# A nanobody against a Bacillus FtsK gamma domain

A surface that mixes hydrophobic and charged groups poses a chemical problem: a binder must cover the nonpolar parts without stripping water from charges it cannot pair. Our target, an FtsK gamma domain-containing protein from Bacillus, presents such a surface on its helices and adjoining loops. All structures and binding effects here are computational predictions, with no experimental measurements behind them.

Target sequence: MKKSLTYEEVRDWVMSNPFGDRTMSPIAIKYRYMISYMDAAKFLERLEQDGIVSQWDEVVGSPRTILKTSQSSGNV

Starting nanobody: QVQLVETGGGLVQPGGSLKLSCAASGSISRFYVMGWYRQAPGKQRELVATMLKNEPLISEDSVKGRFTISRDNAKNTVYLQMNSLKPEDTAVYYCNAARDRGGEVEYWGQGTQVTVSS

Folding the sequences together gives this model.
């Protein structure tokens, strides 16, 4: 049965650095969760507000940089 | 300008295998997403498998364990290895590609027929 997608689920996936290069784009979220492009972009706006991804550079579809990851090395 | 060309379809007996290929031409940009959908007569097109960047996403319901997706970034090509084929896999298989820039711009191939029949 299909479950509602939550912000926390998307946030946790993004913070896992799923592609290993600390990038995240609206298309990635769209295809990962089979949602609309607009809804994927809204998740990124929320992630930006929470300081998890970089500010949008105003280029449609451009990837954001993941600023906070759950895989933190912690040991700077 | 951008063209997706599918190859590898055909007629095969149940239990057989096919490997589909889809090459993108007419663009020097890499696609963020390349994958496969299928449509059987009288049914809606459904996702089979896609490469999201370099991570495979495969539909779990009907094809898990039987189909494998892979990608050759240097050739801008995606492959679908289909094993243990069943009559219900009969469909037109469409290649799909999308960029991570320019918004929701998708490209579709013309499709290749796969028929699984005795």
């Amino acid at each position: 049965m299909k479950k509602s997608l939550t912000y926390e689920e998307v946030r946790d996936w993004v913070m896992s650095n799923p592609f290993g290069d600390r990038t995240m784009s609206p298309i990635a979220i769209k295809y990962r969760y089979m949602i609309s492009y607009m809804d994927a972009a809204k998740f990124l706006e929320r992630l930006e507000q929470d300081g998890i991804v970089s500010q949008w550079d105003e280029v449609v579809g451009s990837p954001r940089t993941i600023l906070k990851t759950s895989q933190s090395s912690g040991n700077v | 300008q951008v063209q997706l060309v599918e190859t590898g379809g055909g007629l095969v007996q149940p239990g057989g295998s096919l490997k589909l290929s889809c090459a993108a031409s007419g663009s020097i940009s890499r696609f963020y997403v390349m994958g496969w959908y299928r449509q059987a007569p009288g049914k809606q097109r459904e996702l089979v498998a896609t490469m999201l960047k370099n991570e495979p996403l495969i539909s779990e319901d009907s094809v898990k364990g039987r189909f494998t997706i892979s990608r050759d970034n240097a050739k801008n090509t995606v492959y679908l290895q289909m094993n243990s084929l069943k009559p219900e896999d009969t469909a037109v298989y469409y290649c799909n590609a999308a960029r991570d820039r320019g918004g929701e711009v998708e490209y579709w191939g013309q499709g290749t027929q796969v028929t699984v029949s005795s």

Numbering runs sequentially along each chain, without an antibody numbering scheme. Each design mutates the incumbent, the best nanobody so far, and is compared with it.

## CDR1 and CDR2 at the helix and its neighboring loop

We begin with V33G in CDR1, where valine rests against target Y31. Predicted binding is reduced, and the starting nanobody remains the incumbent. No reliable pose emerges. Glycine probably removes a useful nonpolar surface while loosening the backbone.

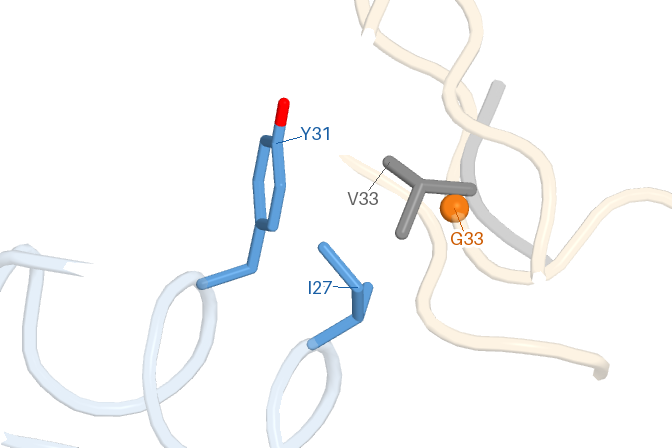
V33G is overlaid on the earlier design's pose near target I27 and Y31, with the old side chain gray, the new residue orange and target residues blue. Throughout, dashed lines are the polar contacts of just the one model drawn; the text counts only contacts that most of the models share.

Next door, Y32K replaces a tyrosine that lies against target I27 and A28. This mutation is expected to hurt and is dropped. The complex cannot be placed with confidence, but a flexible, charged chain is plausibly a poor substitute for a ring beside these nonpolar residues.

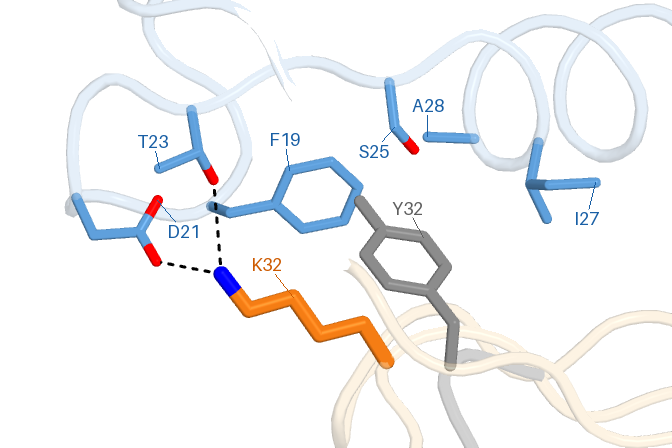
Y32K is shown near target F19, S25, I27 and A28.

K53G removes a CDR2 lysine that leans on target F19, forms a salt bridge with D21 and hydrogen-bonds to T23. Affinity is expected to fall, so lysine stays. The pose is uncertain, though glycine can supply neither the hydrocarbon stem nor the charged tip that seem to suit this loop.

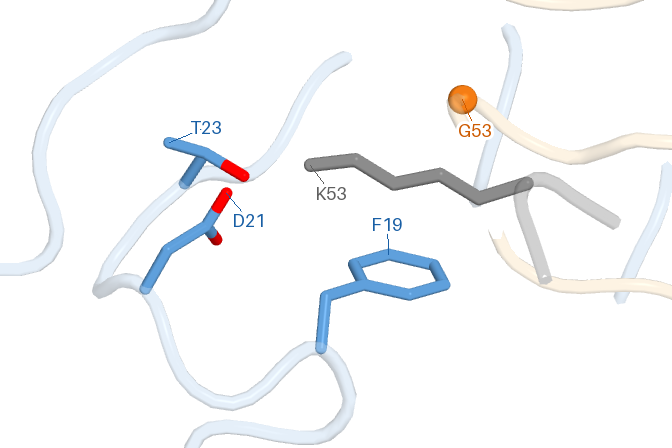
K53G is shown with target F19, D21 and T23.

## Around target I27 and R32

D100S changes a CDR3 aspartate that only grazes target S25, I27, G61 and S62. Predicted binding is essentially unchanged, and the incumbent stands. Serine still brushes S25, I27 and G61, suggesting that the carboxylate contributes little in this design.

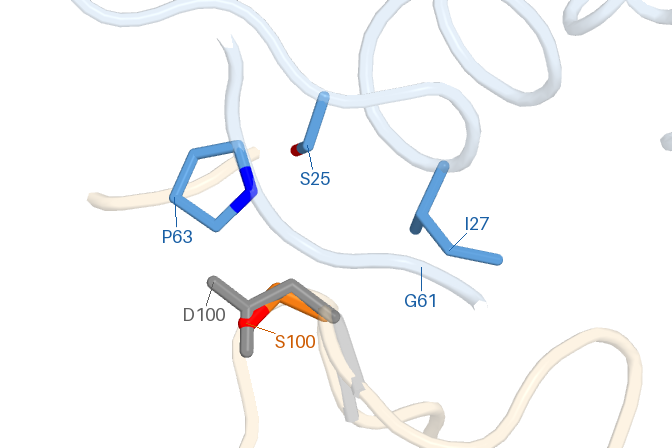
D100S is shown among target S25, I27, G61 and P63.

L52I rearranges a CDR2 side chain that sits against target F19, A28 and R32. Predicted binding is greatly improved, and this design becomes the incumbent. Isoleucine keeps those partners and also reaches target Y31, while binder D100 gains a hydrogen bond to target S25. Leucine and isoleucine are isomers, so the benefit probably comes from shape: branching nearer the backbone appears to fit this hydrophobic patch better.

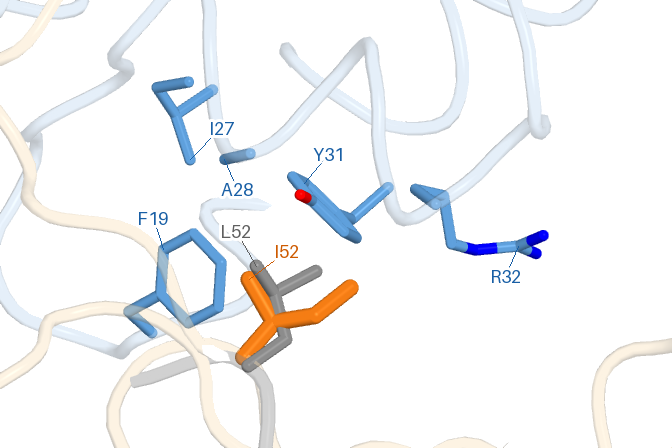
L52I is shown with target F19, A28, Y31 and R32.

L57E puts a carboxylate where a CDR2 leucine lies along target R32. The mutation is expected to hurt badly and is discarded. Although a salt bridge looks possible on paper, no dependable pose results. Arginine also has a hydrocarbon stem, and leucine may be valuable for covering it.

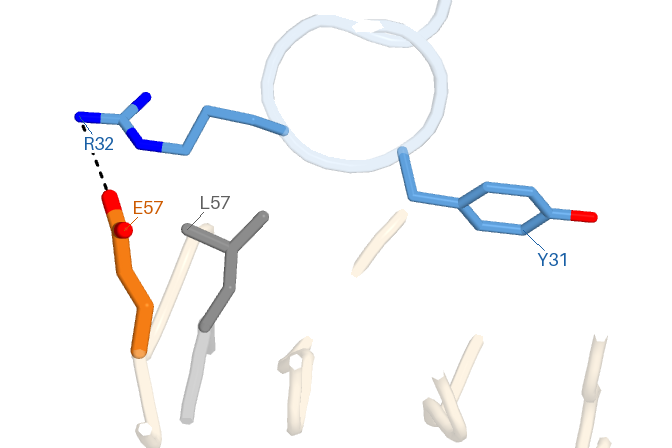
L57E is shown beside target Y31 and R32.

Y32K returns, now alongside I52, again replacing the ring against target I27 and A28. Predicted binding is reduced here too, and tyrosine is kept. Lysine touches I27 but loses A28, while binder E104 picks up contact with target K30. The chain seems unable to reproduce the ring's fit.

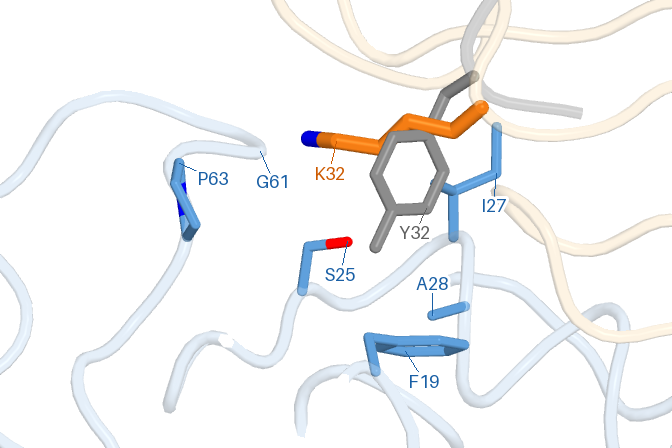
Y32K, made alongside I52, is shown near target S25, I27 and A28.

K53R preserves the positive charge at the position that engages target F19, D21 and T23. It is expected to reduce affinity, leaving the incumbent in place. Arginine retains the packing, salt bridge and hydrogen bond, so the contacts do not explain the loss.

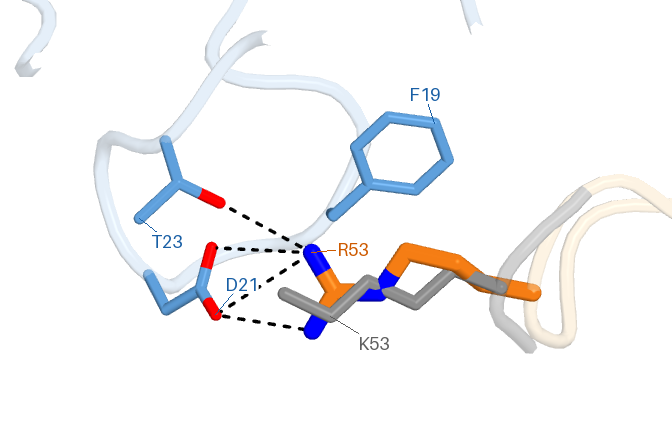
K53R is shown with target F19, D21 and T23.

With L57P, the leucine against target R32 gives way to proline. Predicted binding drops sharply, and the mutation is set aside. There is no trustworthy pose to inspect. Like glutamate, proline lacks leucine's projecting hydrophobic end, and it may also distort the backbone.

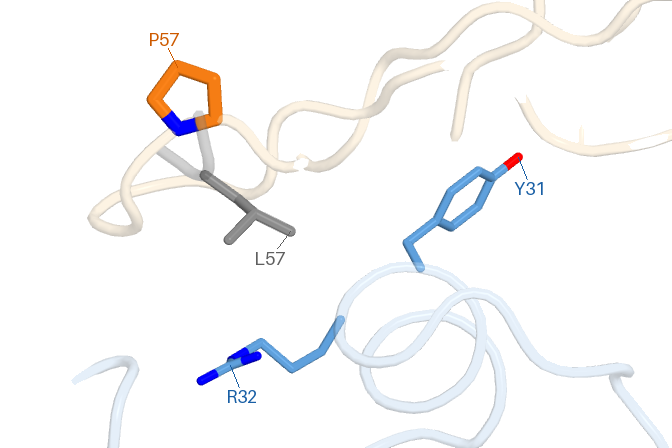
L57P is shown beside target Y31 and R32.

## CDR3 beside target Y31 and Y37

E104F exchanges a glutamate that, in the incumbent, rests against target Y37. This mutation is expected to enhance affinity, and it joins L52I in the new incumbent. Phenylalanine contacts target I27, K30, Y31 and Y37, whose rings and hydrocarbon segments probably suit an aromatic group better than a carboxylate. The neighbors adjust as well: binder V33 and D100 now pack against target I27, and D100 trades its hydrogen bond with target S25 for one with Y37.

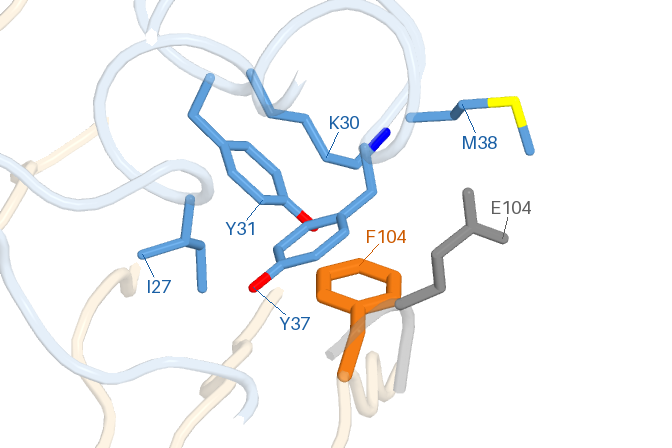
E104F is shown among target I27, K30, Y31 and Y37.

N96D adds a charge to an asparagine that only skims target Y31. Predicted binding is reduced, so asparagine remains. Aspartate makes the same glancing contact, which leaves the result unexplained, though an unpaired charge near the interface could be costly.

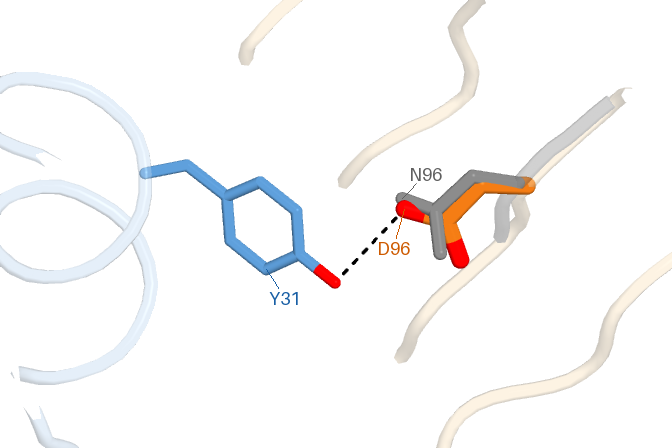
N96D is shown near target Y31.

## CDR1 and CDR2 facing target A28

Y32W enlarges the aromatic side chain lying on target I27 and A28. It is expected to hurt substantially and is not kept. Tryptophan holds both contacts and spreads onto target F19, T23, M24 and S25. Touching more residues need not mean fitting better, and the larger ring may crowd the loop.

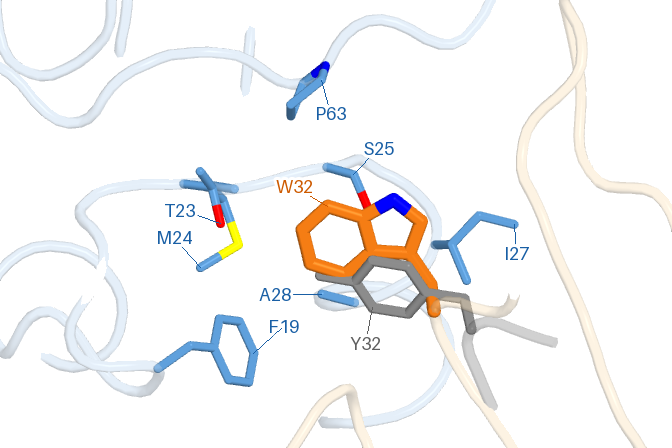
Y32W is shown with target F19, T23, M24, S25, I27 and A28.

Y32S instead shrinks the residue facing target I27 and A28. Affinity is expected to decrease, and the incumbent holds. Serine reaches only I27, so a hydroxyl alone apparently cannot stand in for tyrosine.

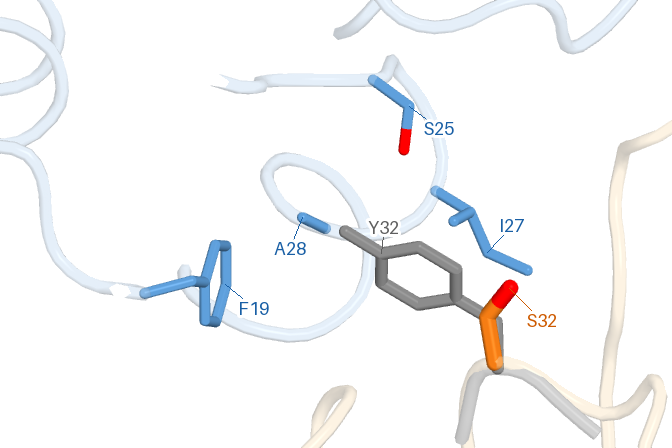
Y32S is shown near target F19, S25, I27 and A28.

I52V trims a carbon from the isoleucine that meets target F19, A28, Y31 and R32. The predicted loss of binding is large, so isoleucine stays. No convincing pose is found. Valine branches at the same point but is shorter, which suggests that this patch requires length as well as branching.

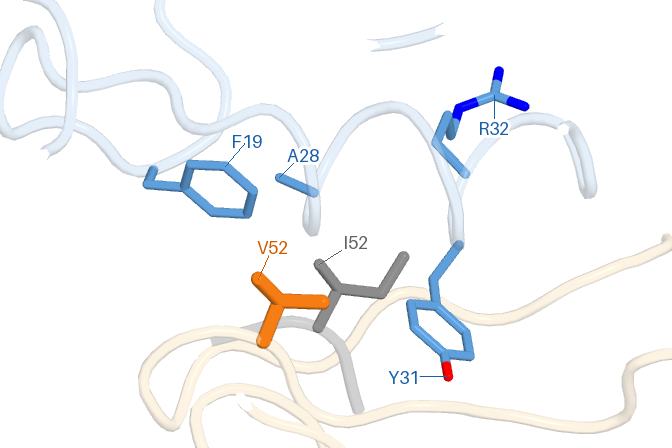
I52V is shown with target F19, A28, Y31 and R32.

Y32R brings a flat, charged guanidinium group to the tyrosine's place against target I27 and A28. Predicted binding is strongly reduced, and the design is dropped. Arginine keeps only I27, and binder F104 loses contact with target Y31. Taken together, the substitutions here suggest a preference for a neutral ring of tyrosine's size.

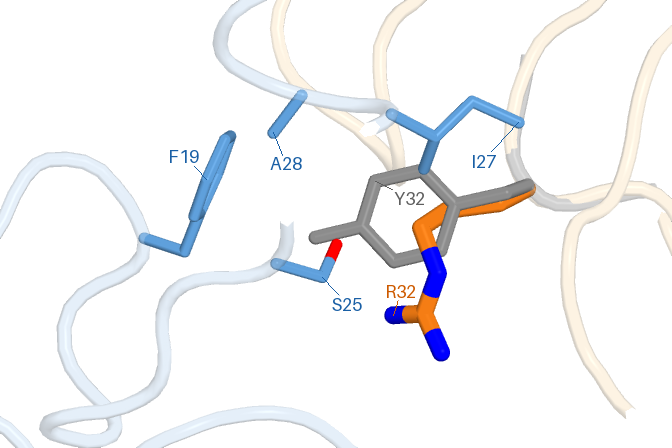
Y32R is shown near target F19, S25, I27 and A28.

## CDR3 along the target helix

A98T adds bulk and a hydroxyl to an alanine that sits against target Y31. Affinity is expected to fall steeply, so alanine is retained. The pose is unresolved, but there may be room for little more than a methyl group beside this ring.

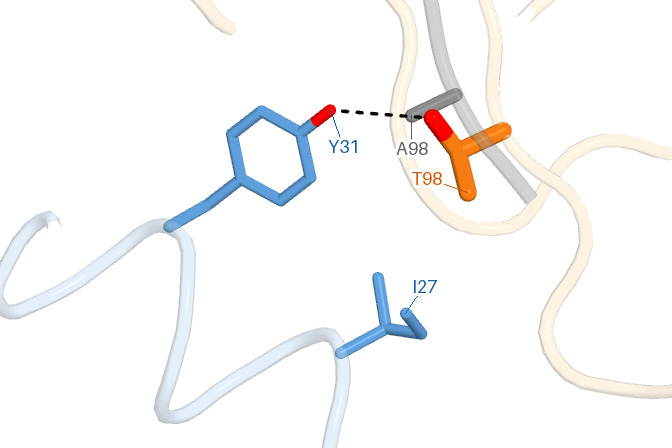
A98T is shown near target I27 and Y31.

F104R replaces the ring nestled among target I27, K30, Y31 and Y37. The mutation is expected to hurt and is not carried forward. Arginine finds no stable partner, binder V33 and D100 lose their packing on target I27, and D100 loses its hydrogen bond to target Y37. Binder E106 gains a salt bridge with target K30, apparently too little to compensate. As with glutamate, a charged chain seems to fill this space less well than phenylalanine.

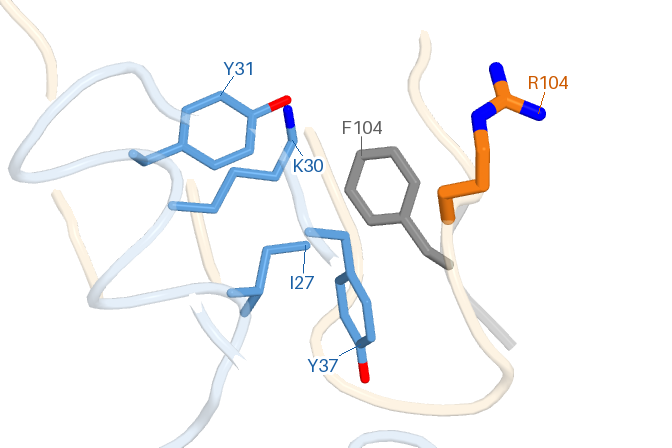
F104R is shown among target I27, K30, Y31 and Y37.

D100W replaces an aspartate that now touches target I27, Y37 and G61 and hydrogen-bonds to Y37 and the backbone of I27. Predicted binding is greatly reduced, and the incumbent is kept. No credible pose forms. Because serine was tolerated in the starting design, bulk is a likely cause, perhaps compounded by losing the hydrogen bonds formed since then.

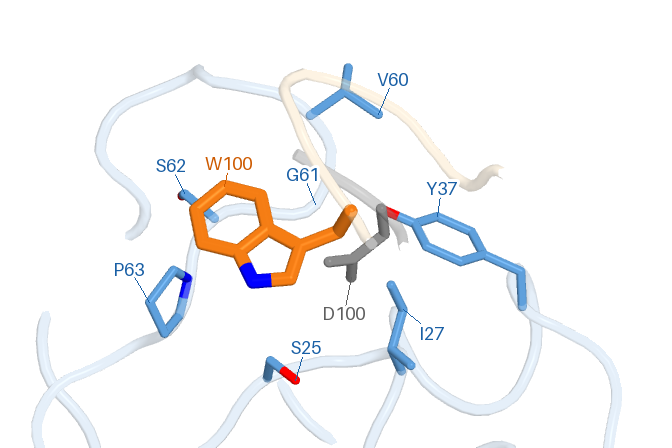
D100W is shown with target S25, I27, Y37 and G61.

## What this target wants from a binder

The best design carries L52I and E104F. Its predicted binding is greatly improved over the start, and its modelled interface is moderately confident.

Final nanobody: QVQLVETGGGLVQPGGSLKLSCAASGSISRFYVMGWYRQAPGKQRELVATMIKNEPLISEDSVKGRFTISRDNAKNTVYLQMNSLKPEDTAVYYCNAARDRGGFVEYWGQGTQVTVSS

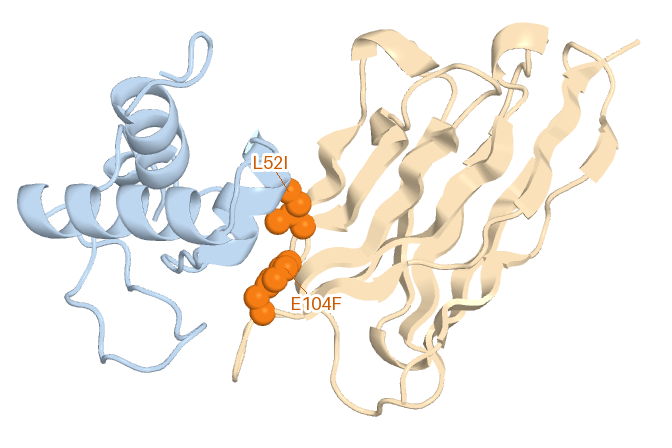
The whole final complex shows the target in pale blue, the binder in pale orange and the side chains that differ from the start as orange spheres.

The predictions favor closely fitted hydrophobic coverage of the target helix from I27 to R32, along with F19 and Y37. On the binder, that means isoleucine at 52, phenylalanine at 104, tyrosine at 32, valine at 33, leucine at 57 and a small alanine at 98.

Polar groups are favored where they have partners: lysine at binder position 53 for target D21 and T23, and a compact residue such as aspartate at 100 near target Y37 and the I27 backbone. Binder L47, E55 and E106 also meet target M34, F19 and Y31, respectively, but their preferences are untested.

The predictions argue against charges at binder positions 32, 57, 96 and 104, tryptophan at 32 or 100, proline at 57, and shortening the side chains at 32, 33, 52 or 53. Even conservative swaps deserve caution, since exact shape appears to matter as much as chemical class on this surface.